# Editing a minibinder against bacterial thioredoxin

Target, bacterial thioredoxin: MSAININKNNFENEVLNSDKTVLLDFWASWCAPCRRVVPIVEEIADERRDIKVGKINVDEEPELANKFSIMSIPTLVVMKNGKIVQQVSGARPKNAILEML

Starting binder: SREELLEHLKMALMFRFRMAARRLIRLLRRYRGNPRARRIIRRRLRRVQRRFRRRFRRLAPGDEASIRQFDQFEKEALDEVDNQ

Computed backbone of the complex, before any changes:
Amino acid sequence: MSAININKNNFENEVLNSDKTVLLDFWASWCAPCRRVVPIVEEIADERRDIKVGKINVDEEPELANKFSIMSIPTLVVMKNGKIVQQVSGARPKNAILEML
Amino acid sequence: SREELLEHLKMALMFRFRMAARRLIRLLRRYRGNPRARRIIRRRLRRVQRRFRRRFRRLAPGDEASIRQFDQFEKEALDEVDNQ
Repeated sequence: MSAININKNNFENEVLNSDKTVLLDFWASWCAPCRRVVPIVEEIADERRDIKVGKINVDEEPELANKFSIMSIPTLVVMKNGKIVQQVSGARPKNAILEML
Repeated sequence: SREELLEHLKMALMFRFRMAARRLIRLLRRYRGNPRARRIIRRRLRRVQRRFRRRFRRLAPGDEASIRQFDQFEKEALDEVDNQ
């Protein structure tokens, strides 16, 4: 399973209505530290079939970024049962991300 | 670390600029066909870009590549709007 590109059209179904824990990665192409995080969240998506992993491009989805009060990128959000349980900004290693789940 | 903090602050400043600029770009699209309104919005966009670029230069004076991104984003966004 690879990470899912999340946009306004699939956000409700893939994120809010998911019965799995959802890990979201807010990113943009101009964000150098985001490029270090993307392969990590893809690894998690491949390894953890109990987790849904989504990526949200803030340039393409500014309203989703506003909904989560994103102030910097990369930002990682963990959601359970349609609710935010943790939100952290800044690049971080895989073990730190796994501890959030 | 100090490097991680600087990296975070740079990304926060660039993110805030792009979000503010995107709002103004949306207004330009909304006011297509109204040259007076578009001139006002373009002037605001330039002021926002100069303000954030100056703040970024103060934060990271040696990062000229990132500083140029403020000009590049503005140019690309305006070109995109003008072609629609």

All structures and outcomes here were computed predictions, untested by experiment.

## Trial 1: E7M, A12Q, F15L

On binder helix 1, Glu7 touched target Pro33 and formed a salt bridge with Arg36. Binder Ala12 made a backbone hydrogen bond to target Ser72, and Phe15 nestled against target Val58, Ile70, Met71, Ser72 and Ile73. With these edits introduced, predicted affinity fell. Met7 lost the salt bridge, Gln12 the hydrogen bond, and Leu15 traded target Ile73 for Trp30. Any of these could have mattered.

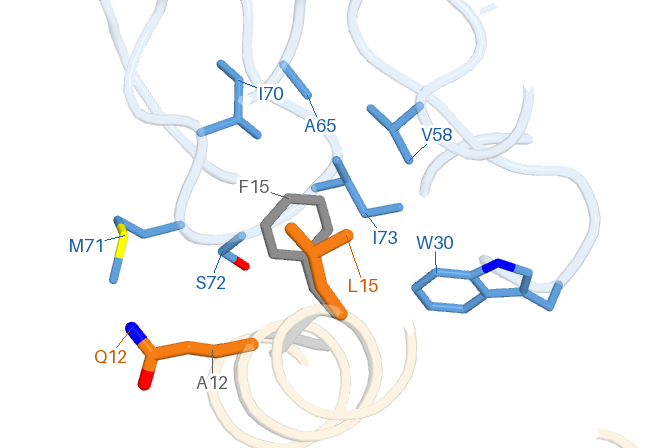
F15L and A12Q near target Trp30 and Ile70 to Ile73, with old side chains gray, new ones orange and target residues blue. Here and below, any dashes link polar atoms that lie close in one sampled model; only those that persist from model to model count as bonds in the text.

## Trial 2: A12F, R18G, M19L

Binder Ala12 bonded to target Ser72. Further along helix 1, Arg18 lay against target Trp30 and paired with Asp59, while Met19 grazed target Pro62. The variant was expected to bind far less avidly than the running best. It could not be placed reliably, perhaps owing to added bulk at position 12 or the missing arginine.

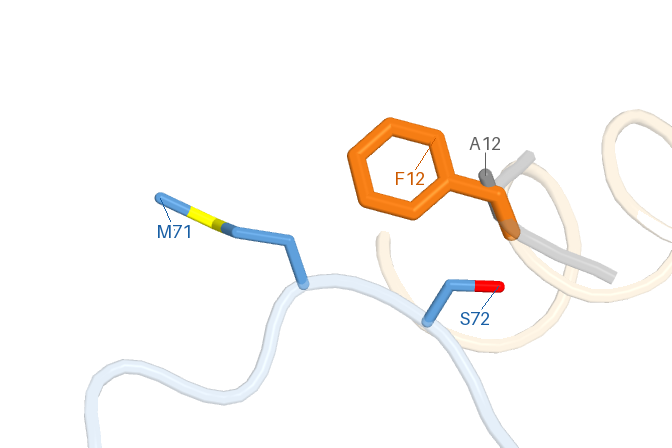
A12F, overlaid on the earlier pose, beside target Met71 and Ser72.

## Trial 3: A60V

Ala60, in a binder loop, had no lasting target contact. The variant was predicted to associate more readily and became the running best. Val60 also stayed off the target, but Phe73 on binder helix 3 now met target Trp30, suggesting an indirect effect on how the helices sat.

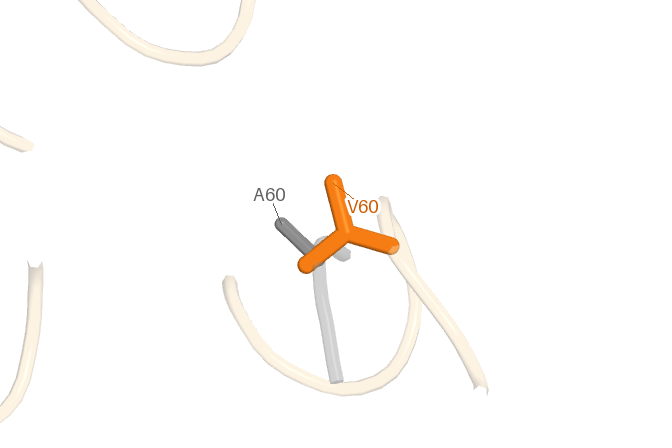
A60V, with no target residue close enough to draw.

## Trial 4: M14Y, R38Q, F73M

Binder Met14, on helix 1, and Phe73 both touched target Trp30; Arg38, on helix 2, lay outside the interface. With these edits, modelled affinity dropped. Tyr14 and Met73 still reached that tryptophan, so the contacts did not explain the decline.

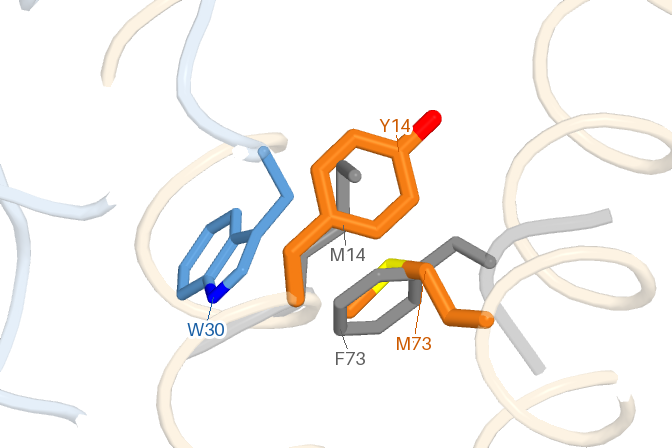
M14Y and F73M around target Trp30.

## Trial 5: R18K

Binder Arg18 engaged target Trp30 and Asp59. The R18K variant was expected to bind much less avidly than the running best. No dependable bound arrangement emerged. Lysine kept the positive charge, so arginine's flat guanidinium group, able to lie against a ring while hydrogen bonding to a carboxylate, probably mattered.

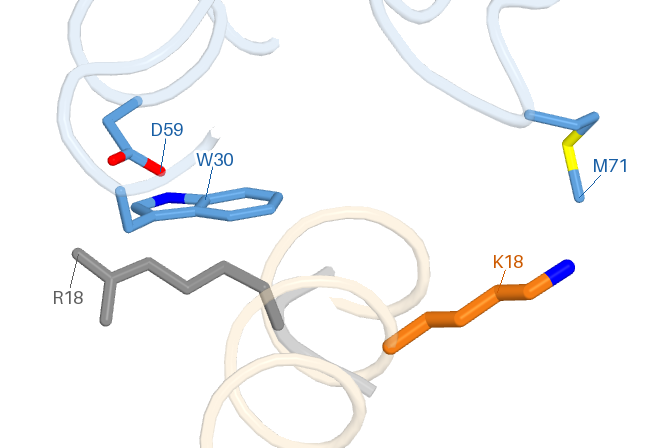
R18K with target Trp30, Asp59 and Met71.

## Trial 6: R22L, L45M, V81A

Arg22, on binder helix 1, rested against target Asp59; Leu45 and Val81, on binder helices 2 and 3, made no stable contact. This variant was predicted to associate far more readily and became the running best, retaining A60V.

Leu22 still touched target Asp59, and the other two positions stayed clear. Binder Met19 now settled on target Val58 and Pro62, and binder Arg26 formed a salt bridge with target Glu63, although Phe15 lost a contact with target Trp30. This stretch of helix 1 may have seated better, but no single edit could be credited.

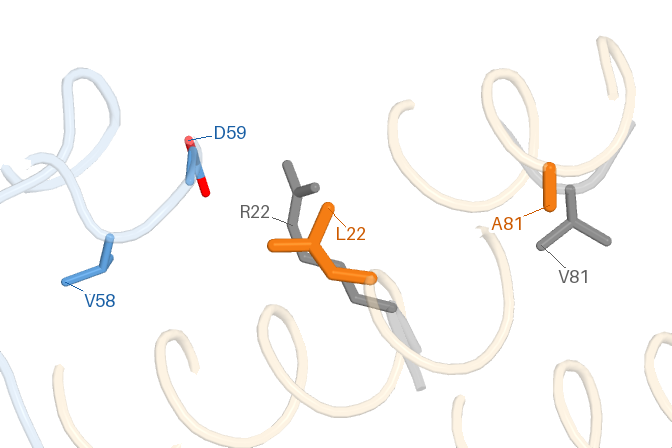
R22L and V81A, shown with target Val58 and Asp59.

## Trial 7: M14Y

Binder Met14 leaned on target Trp30. With M14Y introduced alone, computed affinity fell sharply. Tyr14 kept the contact, leaving the cause unclear; a rigid ring may have fitted these surroundings less well than flexible methionine.

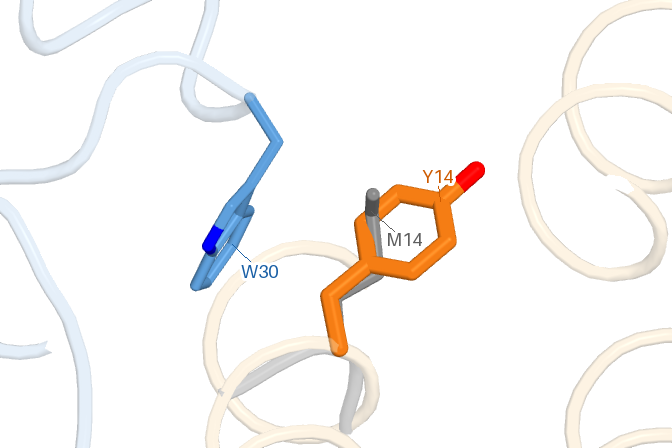
M14Y beside target Trp30.

## Trial 8: H8F, M19V, R26Y

On binder helix 1, His8 brushed target Ser72, Ser89 and Gly90, Met19 covered target Val58 and Pro62, and Arg26 paired with target Glu63. The variant was expected to bind far less avidly than the running best. Phe8 pressed against both serines and Phe15 regained target Trp30, but Val19 and Tyr26 disengaged. Losing methionine's reach and arginine's charge plausibly outweighed the gains.

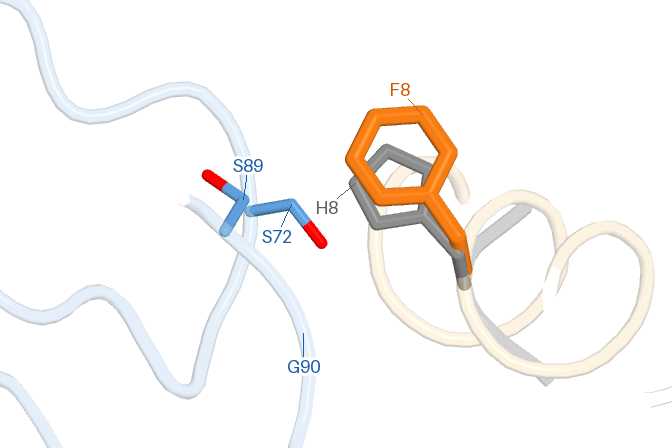
H8F near target Ser72, Ser89 and Gly90.

## Trial 9: R18G

Binder Arg18 spanned target Trp30 and Asp59. The glycine variant was predicted to associate much less readily. Gly18 held neither partner, and the binder also lost its Met19 contact with target Pro62 and its Arg26 salt bridge, though Phe73 reached target Asp59. Removing the side chain, and substituting a poor helix former, apparently unsettled neighbouring turns.

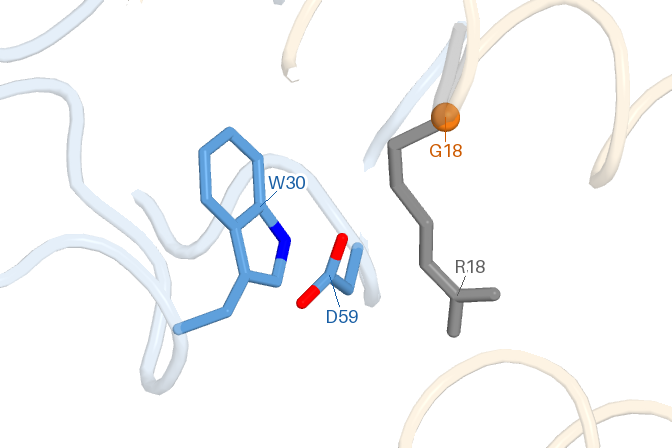
R18G opposite target Trp30 and Asp59.

## Trial 10: A12I, R18N, M19E

Binder Ala12 bonded to target Ser72, Arg18 held target Trp30 and Asp59, and Met19 met target Val58 and Pro62. With these edits, predicted affinity plunged. The binder's placement was uncertain. Short, neutral asparagine probably could not replace arginine, and glutamate would have brought charge to a nonpolar patch, but the effects were not separated.

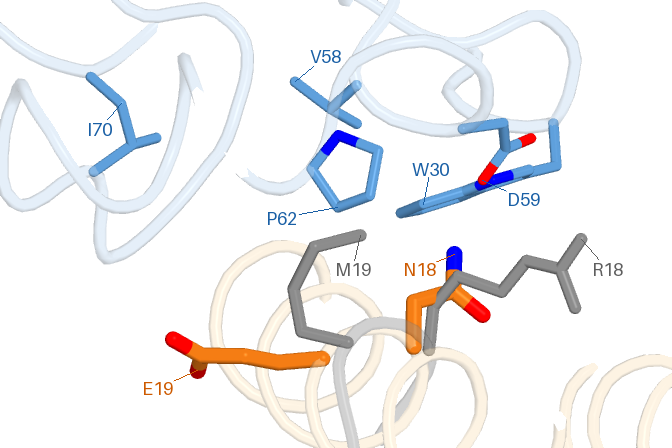
R18N and M19E, overlaid on the earlier pose, near target Trp30, Val58, Asp59 and Pro62.

## Trial 11: M11L, R16V, F73V

On binder helix 1, Met11 lay against target Cys31 and Pro33, and Arg16 skimmed target Met71; binder Phe73 touched target Trp30. The variant was expected to bind far less avidly than the running best. Both valines kept the old contacts, but Leu11 lost target Cys31, and the binder's Glu7 contacts and Ala12 hydrogen bond vanished. Branched leucine was a plausible, unproven cause.

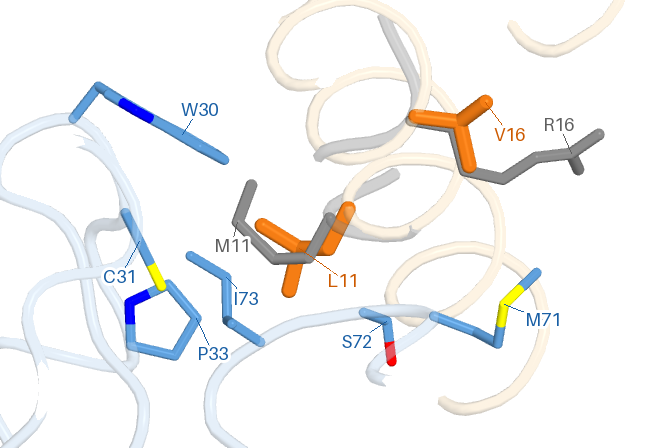
M11L and R16V with target Cys31, Pro33 and Met71.

## Trial 12: R18P

Binder Arg18 supplied packing against target Trp30 and a salt bridge to Asp59. The proline variant was predicted to associate far less readily. It had no trustworthy position on the target. Proline lacked the charge and probably also distorted the helix, having no backbone amide hydrogen to donate.

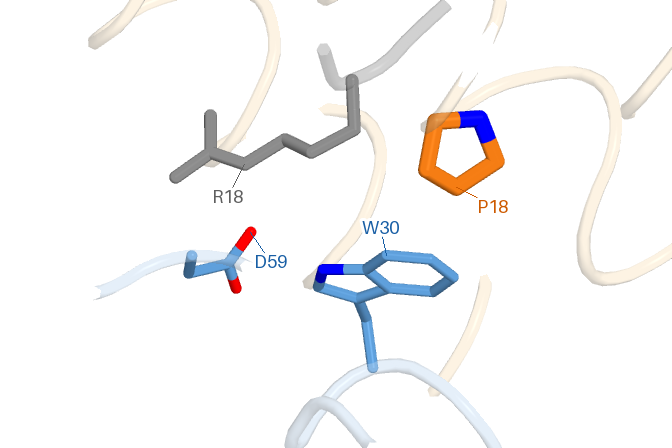
R18P near target Trp30 and Asp59.

## Trial 13: L13I, M14Y, I67M

Binder Met14 touched target Trp30, while Leu13 and Ile67, on binder helices 1 and 3, had no persistent target partners. With these edits, modelled affinity held steady, and they were not carried forward. Tyr14 still met the tryptophan, and the other two stayed off the target. Since M14Y alone had been costly, one or both companions may have helped the binder accommodate the ring.

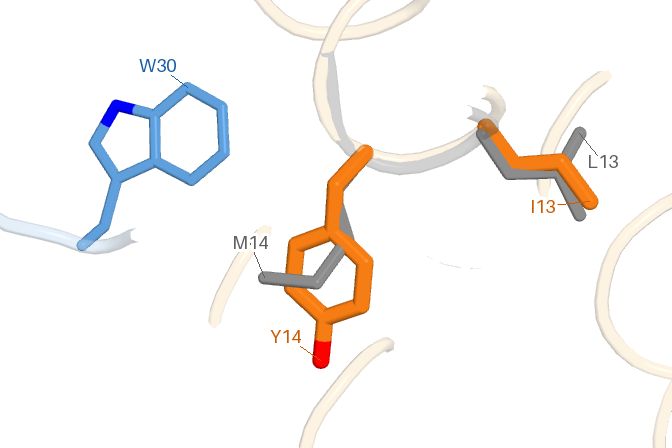
M14Y and L13I, shown with target Trp30.

## Trial 14: E7D, F15L, L22I

Binder Glu7 engaged target Pro33 and Arg36, Phe15 covered target Val58 and Ile70 to Ile73, and Leu22 touched target Asp59. The variant was expected to bind much less avidly than the running best. Ile22 kept its contact, but Asp7 lost both partners and Leu15 again exchanged target Ile73 for Trp30. New contacts from binder His8 and Ala12 to target Ser72, and from Met11 to target Trp30, apparently could not offset the shortened side chains.

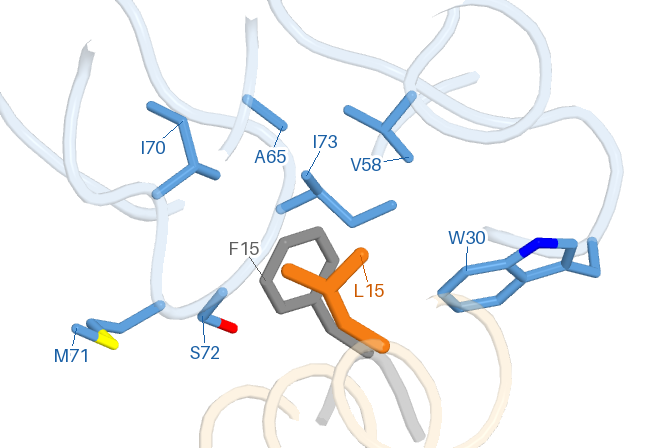
F15L among target Trp30, Val58 and Ile70 to Ile73.

## Trial 15: F15M

Binder Phe15 occupied the largely nonpolar patch of target Val58 and Ile70 to Ile73. The methionine variant was predicted to associate far less readily. Met15 retained every partner and added target Trp30, while binder Arg18 gained packing against target Asp59. The contacts alone did not explain the loss; a broad, rigid ring probably filled the site better.

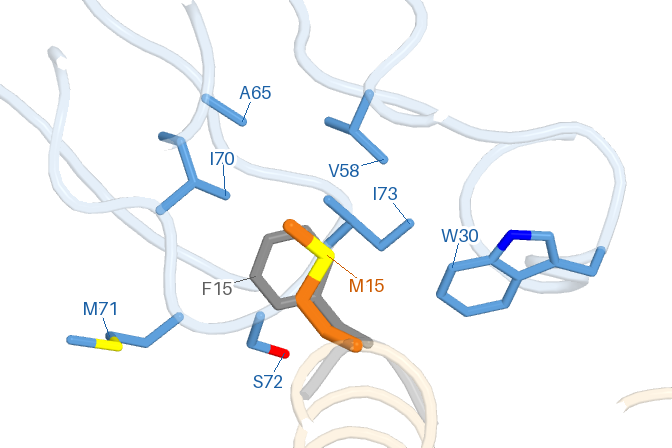
F15M amid target Trp30, Val58 and Ile70 to Ile73.

## Trial 16: F73V

Binder Phe73 rested on target Trp30. With F73V introduced, computed affinity was about unchanged, and the running best was kept. Val73 preserved the contact, and binder Arg18 added packing against target Asp59. A ring seemed dispensable here, which pointed toward M11L or R16V in trial 11.

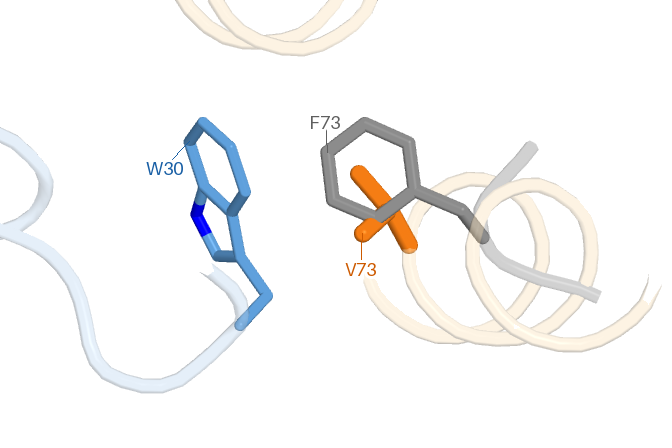
F73V beside target Trp30.

## Trial 17: M11F, A12G, F15A

Binder Met11 met target Cys31 and Pro33, Ala12 bonded to target Ser72, and Phe15 filled the patch around target Ile70. The variant was expected to bind far less avidly than the running best. No reliable complex emerged. Crowding at position 11, a looser helix at 12 or a cavity at 15 could each have contributed.

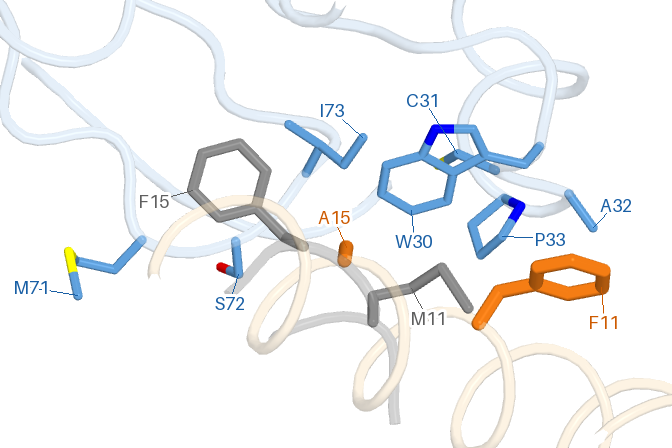
M11F and F15A near target Trp30 to Pro33 and Met71 to Ile73.

## The final design: R22L, L45M, A60V, V81A

The overall best came from trial 6 and was predicted to bind far better than the start.

Final binder: SREELLEHLKMALMFRFRMAALRLIRLLRRYRGNPRARRIIRRRMRRVQRRFRRRFRRLVPGDEASIRQFDQFEKEALDEADNQ

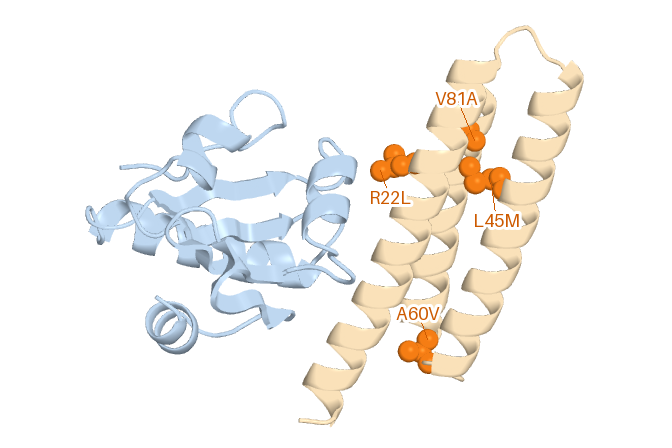
The final complex, with the target pale blue, the binder pale orange and side chains that differ from the start as orange spheres.

## What the predictions favored

Binder helix 1 carried most of the interface. The clearest preferences, supported by single edits, were arginine at 18, facing target Trp30 and Asp59, and phenylalanine at 15, over target Val58 and Ile70 to Ile73. Methionine was the safer choice at 14, where tyrosine was tolerated only alongside L13I and I67M.

Combined edits suggested, less firmly, long nonpolar side chains at 11 and 19, as in methionine, a small alanine at 12 near target Ser72, and leucine at 22. They also supported long charged residues at the ends: binder Glu7 for target Arg36 and binder Arg26 for target Glu63. Binder position 73 accepted either phenylalanine or valine, and A60V showed that a residue outside the interface could help.

The predictions argued against replacing Arg18, removing the Phe15 ring, or shortening the side chains at 7 and 19, even when the substitution looked conservative.